# Reshaping an antibody Fv against a Frigidibacter glutaredoxin domain

An arginine on a helix is the landmark of this binding site, hydrogen bonded to the antibody's third VL loop. It belongs to the target, a glutaredoxin domain-containing protein from Frigidibacter, whose sequence here may cover just one domain.

Target: MSHNHIELFTTPTCPDCVILKRWLEAQGLVYIERDLRNPGIAEEARRRTGLRIAPITIIDGKALWGPAADQIARLRPLIGVAHAD

Starting Fv: VH: EVQLQESGPSLVKPSQTLSLTCSVTGDSITDAVWSWIRKFPGNKLEYMGYIFVDGNTYYHPSLKSRISITRDTSKNQYYLQLNSVTTEDTATYYCARNGSNYWGQGTSVTVSS VL: DIVLTQSPATLSVTPGDSVSLSCRASQSVGTSLHWYQQKSHESPRLLIKYASTRASGIPSRFSGSGSGTDFTLSINSVETEDFGMYFCQQDKSDVRTFGGGTKLEIK

In silico complex, binder last:
Amino acid sequence: MSHNHIELFTTPTCPDCVILKRWLEAQGLVYIERDLRNPGIAEEARRRTGLRIAPITIIDGKALWGPAADQIARLRPLIGVAHAD
Amino acid sequence: EVQLQESGPSLVKPSQTLSLTCSVTGDSITDAVWSWIRKFPGNKLEYMGYIFVDGNTYYHPSLKSRISITRDTSKNQYYLQLNSVTTEDTATYYCARNGSNYWGQGTSVTVSS
Amino acid sequence: DIVLTQSPATLSVTPGDSVSLSCRASQSVGTSLHWYQQKSHESPRLLIKYASTRASGIPSRFSGSGSGTDFTLSINSVETEDFGMYFCQQDKSDVRTFGGGTKLEIK
Repeated sequence: MSHNHIELFTTPTCPDCVILKRWLEAQGLVYIERDLRNPGIAEEARRRTGLRIAPITIIDGKALWGPAADQIARLRPLIGVAHAD
Repeated sequence: EVQLQESGPSLVKPSQTLSLTCSVTGDSITDAVWSWIRKFPGNKLEYMGYIFVDGNTYYHPSLKSRISITRDTSKNQYYLQLNSVTTEDTATYYCARNGSNYWGQGTSVTVSS
Repeated sequence: DIVLTQSPATLSVTPGDSVSLSCRASQSVGTSLHWYQQKSHESPRLLIKYASTRASGIPSRFSGSGSGTDFTLSINSVETEDFGMYFCQQDKSDVRTFGGGTKLEIK
């Protein structure tokens, strides 16, 4: 069981979201997917982060946004720290 | 470990601008949401506003005309500016990372002639 | 603004008693309701997030329950270090608000 508390805010047709989900699953990481097409979920994401555009990753109180490649680069050291636990 | 510390004046005269600094160590301020909260005499707490991960801000509607929250990512600091203060702004001011146990110790500010 | 009404305003108890503190929201906040403790001369301390999840390092004697408009913080077997102020806080709306607090004091 992963001890990273990962939430991934996505839309169904988001190519970067597919890349991120594939990468997280390849790392063996568990995440909770949140669908931004739901107005309640989109408003929650905005309230929590100020962000509106998928993909948005929340991990250990940090919010990552932008293209999947940029988010993956940011995730690698965070996963390494949590995994070293 | 993440640590926050408020700094600024303890006494401000009415009609002046209150300026506070929150210094953050142990975490980058660009990947979380940071807030200013104040506690009035009588133990009432108020969220004044917060700065989002992308640098956009939200301000309590009652303060919107006179509050500014900004950050300097190179110094890992964020700031509160409250214009045109009155004695009703006398409070203890806290900086905090939203939704966490990371709070500053608080700084007491008195607005008085 | 979403108004949070806490009751009672003051709760006088003996260490070892079990207590419940109430927070009622003026409109539904779902589970976006959090509990803080504040002792004299200290900053607020997050106890419970999202109605029922204990924050890291919080003793198991603290628990939270509820959703929508009615929320409860329970302290099983109050200890002397638990006396102080307790606040609920909602972030369902952009105007994040705190309740007026409950003072937990020694009888």

The structures and binding changes below are computed, not measured, and each outcome reflects how a model rates that mutant's interface. Binder residues are labelled VH or VL and numbered sequentially along each chain, without an antibody numbering scheme. Residues with no chain label belong to the target.

The arginine is R47, and its helix also carries E43, E44, R46, R48 and T49. The site continues through the loop residues G50 and L51, and takes in D60, G61, a strand from K62 to W65, and R74 on another helix. VL faces the charged part of the first helix, while VH reaches from T49 across to the strand.

A script chooses the replacements. Each mutant is built from, and compared with, the incumbent: the best design so far.

## VH D27M

VH D27M, in CDR-H1, scores below the starting design. The aspartate forms a salt bridge with K62, whereas methionine can only rest against that lysine. VH D31 also stops packing against K62. A close approach between the positive charges of VH R97 and K62 disappears, but this apparently does not make up for the losses. The aspartate stays.

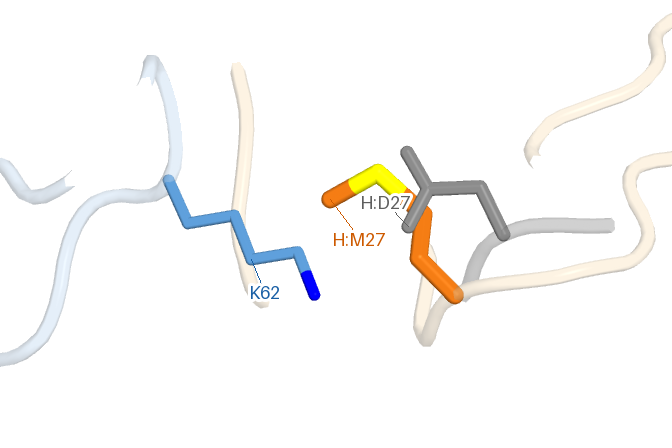
VH D27M beside K62, with the old side chain in gray, the new one in orange and the target in blue. Throughout, dashed lines are the polar contacts of just the one model drawn; the text follows the consensus of the predictions, so the two can differ.

## VL D91S and VL K92Y

The predicted effect of pairing VL D91S with VL K92Y in CDR-L3 is negative. Both original residues use their backbones to hydrogen bond with R47. VL Y92 keeps its bond and removes a positive charge from the arginine's neighbourhood, but VL S91 loses its bond and only grazes R47.

That loss is a plausible cause, since a side chain can influence where its own backbone lies. The two replacements cannot be judged separately, however, and neither is kept.

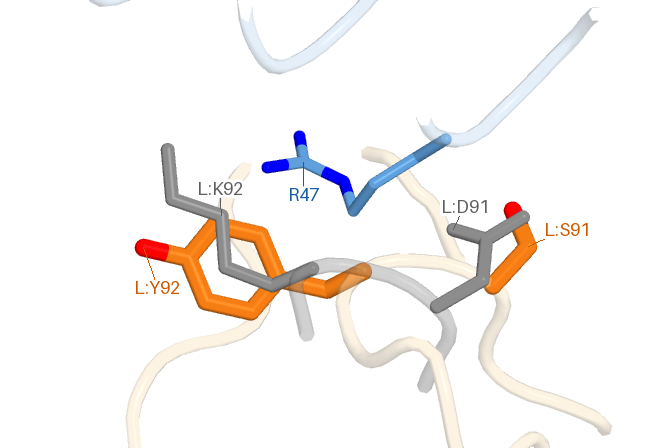
VL D91S and VL K92Y next to the target's R47.

## VH D31K

With VH D31K in CDR-H1, the design scores far below the incumbent. The aspartate packs against K62, forms salt bridges with K62 and R74, and shares a backbone hydrogen bond with A63. The lysine mutant cannot be placed reliably on the target, so its contacts are unknown. A likely problem is repulsion from putting a positive charge beside a lysine and an arginine. The replacement is dropped.

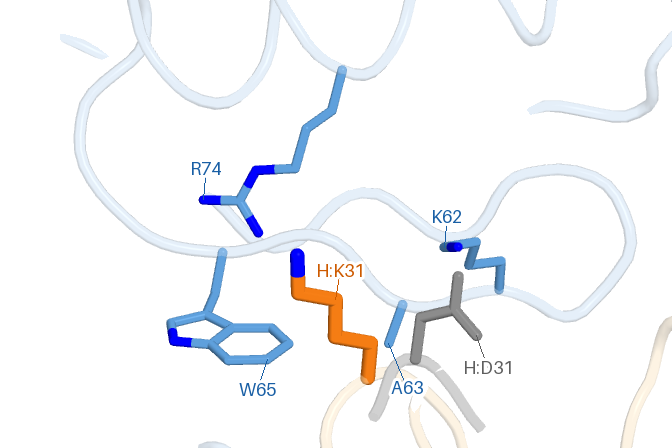
VH D31K with the target's K62, A63, W65 and R74.

## VL D94E

VL D94E lengthens an acidic side chain in CDR-L3, and the predicted effect is strongly negative. The aspartate forms a salt bridge with R46 while sitting close to the similarly charged E43. With glutamate, no dependable binding arrangement emerges.

The extra methylene may move the charge away from R46 or toward E43. Where opposite target charges lie close together, reach can matter as much as sign. VL D94 remains.

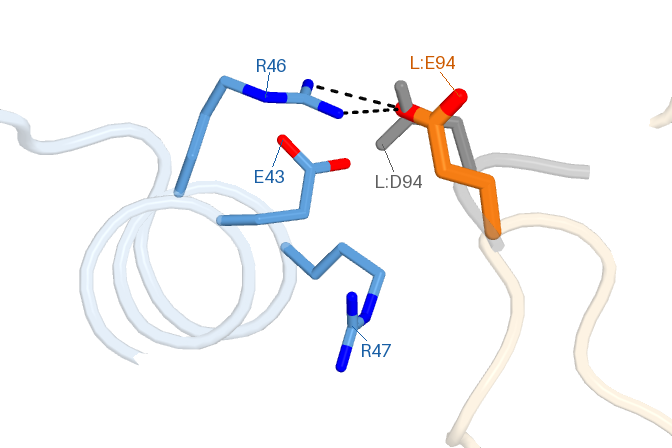
VL D94E among the target's E43, R46 and R47.

## VL S32Y

VL S32Y, in CDR-L1, scores above the incumbent. Serine makes no consistent contact with the target, while tyrosine lies against E44 and hydrogen bonds to it. The gain probably comes from putting an idle position to work: the ring spans the gap, and a hydroxyl is a natural partner for glutamate. This mutant becomes the incumbent.

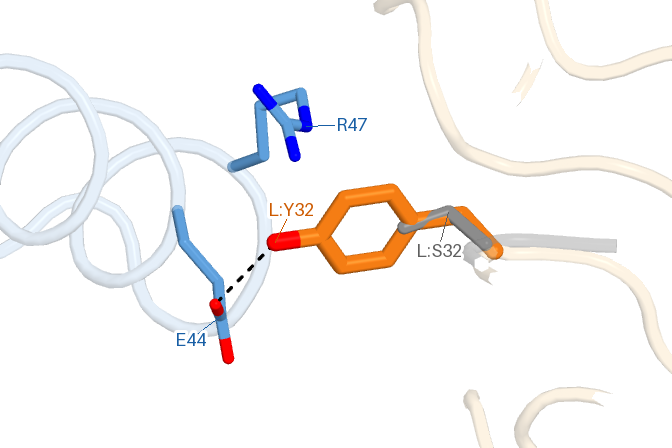
VL S32Y alongside the target's E44 and R47.

## VH V53I and VL Y32V

Combining VH V53I in CDR-H2 with VL Y32V has a large negative predicted effect. In the incumbent, VH V53 bonds backbone to backbone with T49 and nestles against L51 and W65, while VL Y32 engages E44. The mutant has no trustworthy modelled pose.

Valine lacks tyrosine's reach and hydroxyl, and isoleucine might crowd the space by L51. Either or both could be responsible, and both replacements are discarded.

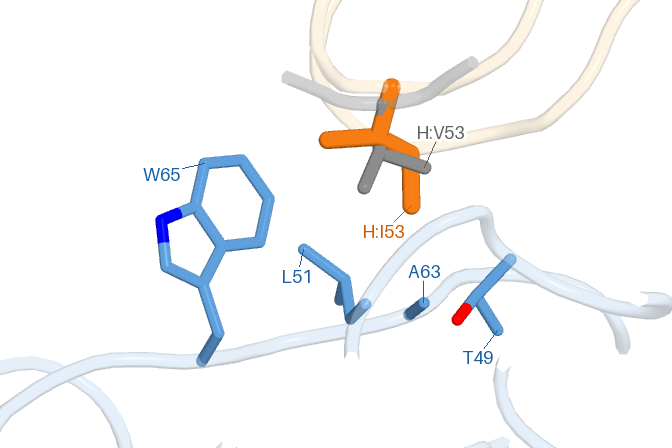
VH V53I with the target's T49, L51, A63 and W65.

## VH F52Y and VL S93N

The mutant carrying VH F52Y in CDR-H2 and VL S93N in CDR-L3 scores about level with the incumbent. Tyrosine covers T49 and G50 as phenylalanine does, and asparagine, like serine, only brushes R47. The new polar groups find no new partners, which fits the neutral result. The incumbent holds its place.

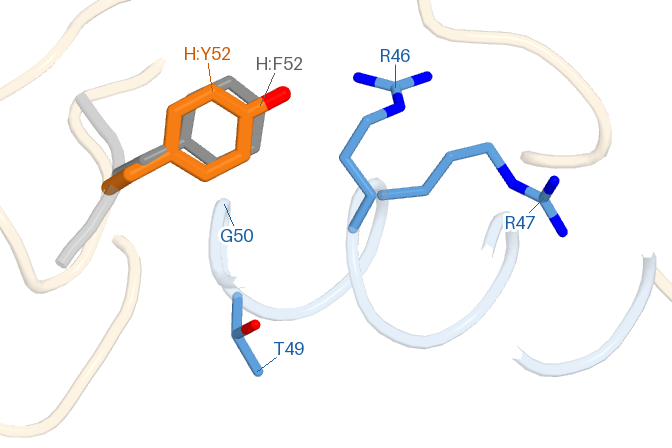
VH F52Y near the target's R46, R47, T49 and G50.

## VL S93G

For VL S93G, the predicted effect is sharply negative. The serine hardly meets R47, so its contacts do not explain why the glycine mutant lacks a reliable pose. One possibility is that glycine loosens CDR-L3, whose neighbouring residues must be positioned to meet R46 and R47. The serine is retained.

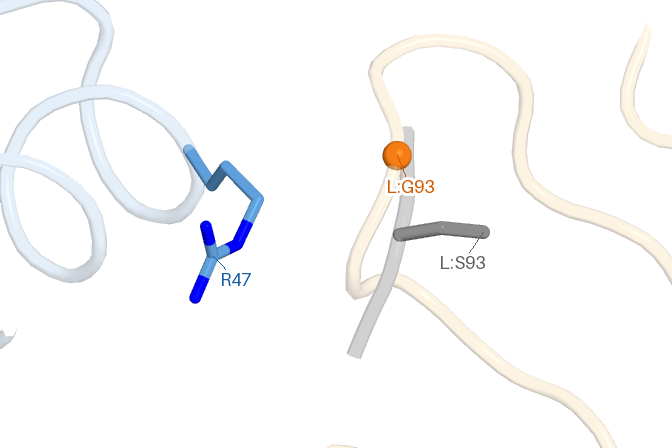
VL S93G beside the target's R47.

## VH V33G

VH V33G, in CDR-H1, scores far below the incumbent. Valine packs against T49, and without that side chain the Fv finds no convincing placement. Glycine removes a small nonpolar surface suited to threonine's methyl group and also frees the backbone, and either change could contribute. The valine stays.

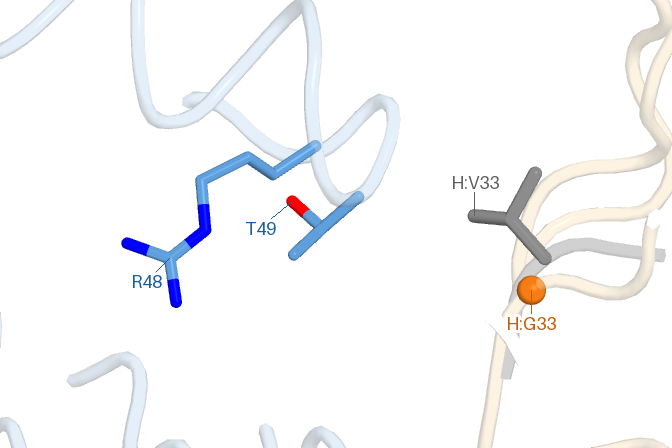
VH V33G with the target's R48 and T49.

## VL Y32W

Enlarging the ring through VL Y32W gives a strongly negative predicted effect. Tryptophan packs against E44 and R47, but tyrosine's hydrogen bond to E44 is gone. So are the hydrogen bonds from VL Y50 to R48 and from the VL D91 backbone to R47.

The bulkier ring seems to disturb the polar network along this helix, at a cost that added packing cannot repay. Tyrosine is kept.

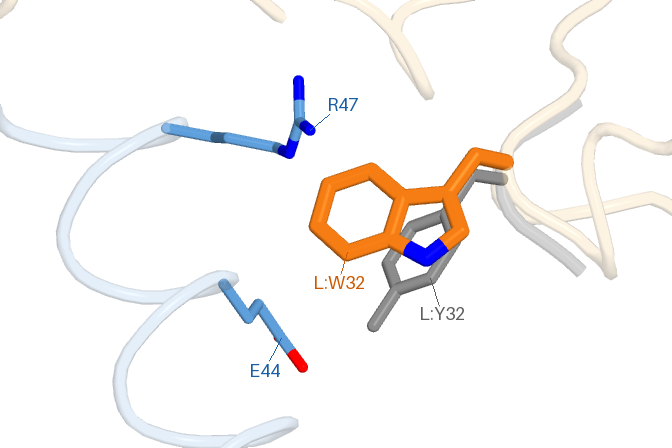
VL Y32W next to the target's E44 and R47.

## VH V53L

The VH V53L mutant scores below the incumbent. Leucine rests on T49 and A63, giving up valine's packing against L51 and W65 along with the backbone hydrogen bond to T49. Both residues are hydrophobic, so shape is the likely distinction: compact valine may let the two backbones approach more closely. The incumbent is unchanged.

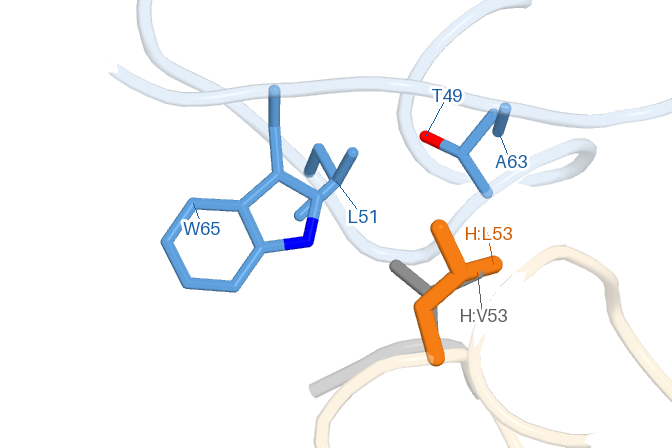
VH V53L among the target's T49, L51, A63 and W65.

## VH V33D

VH V33D puts the design far below the incumbent. Valine's contact with T49 gives way to a complex too uncertain to interpret. Aspartate is close to valine in size, but its charge is probably costly to shield from water here. Together with the glycine result, this suggests that the position needs nonpolar packing, and VH V33 remains.

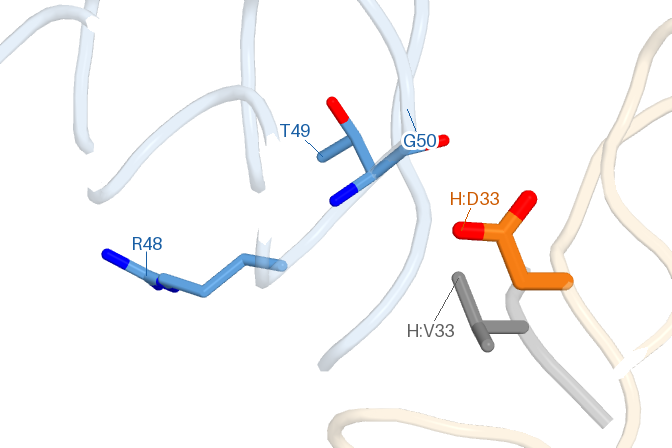
VH V33D, laid onto the earlier design's pose, with the target's R48, T49 and G50.

## VH F52D

The predicted effect of VH F52D is negative. Aspartate still lies against T49 and G50, but contacts shift elsewhere. VH Y58 gains a hydrogen bond to R46, VL Y50 packs against R48, and VL D94 is no longer close to E43, while VL K92 brings its positive charge near R47.

Several of these changes look helpful, so the contacts offer no clear explanation. A broad aromatic face may simply cover T49 and G50 better than a small charged group. Phenylalanine is retained.

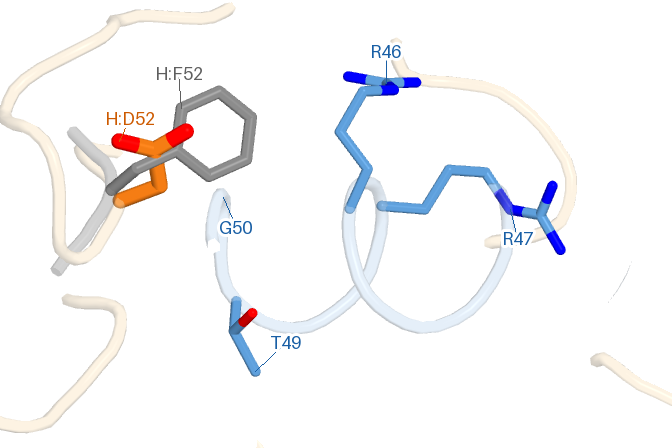
VH F52D near the target's R46, R47, T49 and G50.

## VH D31Y

With VH D31Y, the design scores above the incumbent. At this stage the aspartate packs against K62, forms a salt bridge with R74 and bonds to the A63 backbone. Tyrosine keeps the backbone bond and trades the salt bridge for packing across K62, L64, W65 and R74. The close approach of VH R97 to the like-charged K62 also disappears.

Lysine and arginine have long hydrocarbon stems, which together with leucine and tryptophan can form a good bed for a ring. That broader contact plausibly outweighs the lost charge pair, without the repulsion expected from VH K31. The tyrosine is carried forward.

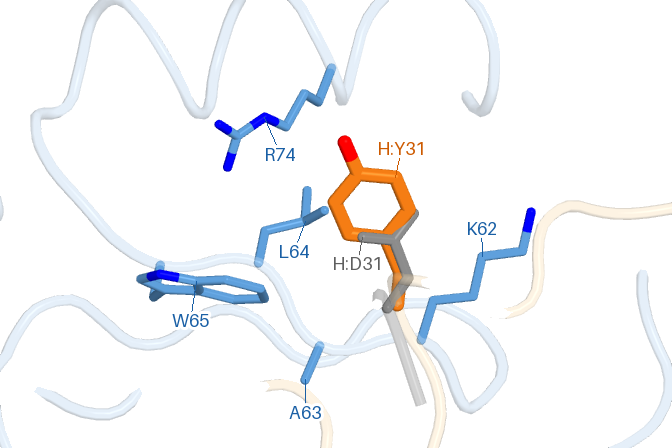
VH D31Y with the target's K62, A63, L64, W65 and R74.

## VH D54T and VL S93Y

Together, VH D54T in CDR-H2 and VL S93Y in CDR-L3 have a positive predicted effect. VH D54 just skims G50, and threonine makes similarly faint contact with T49, G50 and L51. VL Y93 stays at the fringe of R47, as serine does, and VL Y50 loses its hydrogen bond to R48.

These contacts do not account for the gain, and neither replacement can be credited alone. Both enter the new incumbent.

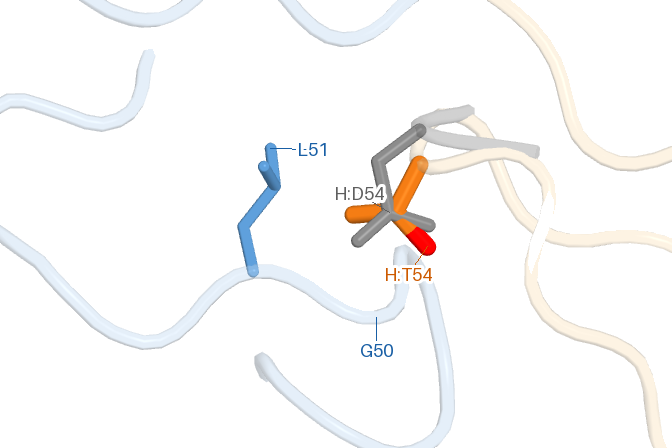
VH D54T beside the target's G50 and L51.

## The resulting Fv

The best design overall carries VH D31Y, VH D54T, VL S32Y and VL S93Y. It scores far above the start, and its interface is predicted with confidence.

Final Fv: VH: EVQLQESGPSLVKPSQTLSLTCSVTGDSITYAVWSWIRKFPGNKLEYMGYIFVTGNTYYHPSLKSRISITRDTSKNQYYLQLNSVTTEDTATYYCARNGSNYWGQGTSVTVSS VL: DIVLTQSPATLSVTPGDSVSLSCRASQSVGTYLHWYQQKSHESPRLLIKYASTRASGIPSRFSGSGSGTDFTLSINSVETEDFGMYFCQQDKYDVRTFGGGTKLEIK

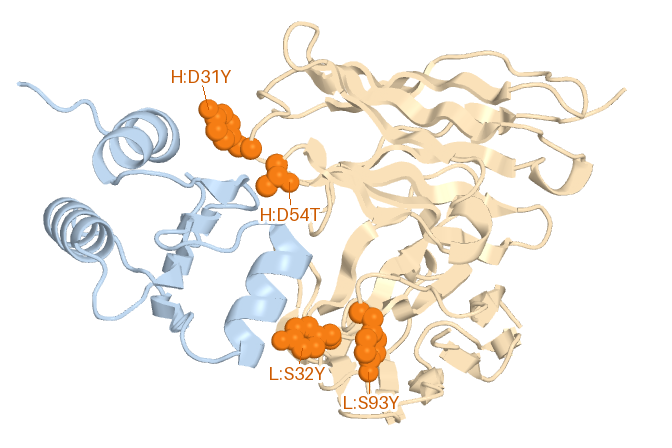
The whole final complex, with the target in pale blue, the binder in pale orange and the side chains that differ from the start as orange spheres.

## What this target wants from a binder

Along the target's strand, the predictions favor an acid at VH 27 to pair with K62. They also favor tyrosine at VH 31, spreading over K62, L64, W65 and R74 while its backbone bonds to A63.

Around T49, G50 and L51, the preference is for closely fitted nonpolar surfaces. That means valine at VH 33, an aromatic ring at VH 52, and valine at VH 53 with its backbone bond to T49 intact.

On the charged helix, the modelled interface relies on well-placed polar groups: tyrosine at VL 32 for E44, aspartate at VL 94 for R46, and hydrogen bonds from VL D91, VL K92 and VL R96 to R47. VH T54 and VL Y93 are favored as a pair, for reasons that remain unclear.

The predictions argue against lysine at VH 31, glycine at VH 33 or VL 93, and aspartate at VH 33 or VH 52. They also discourage seemingly conservative enlargements: leucine at VH 53, tryptophan at VL 32 and glutamate at VL 94. At these positions, predicted binding depends on a side chain's length and shape as well as its chemical class.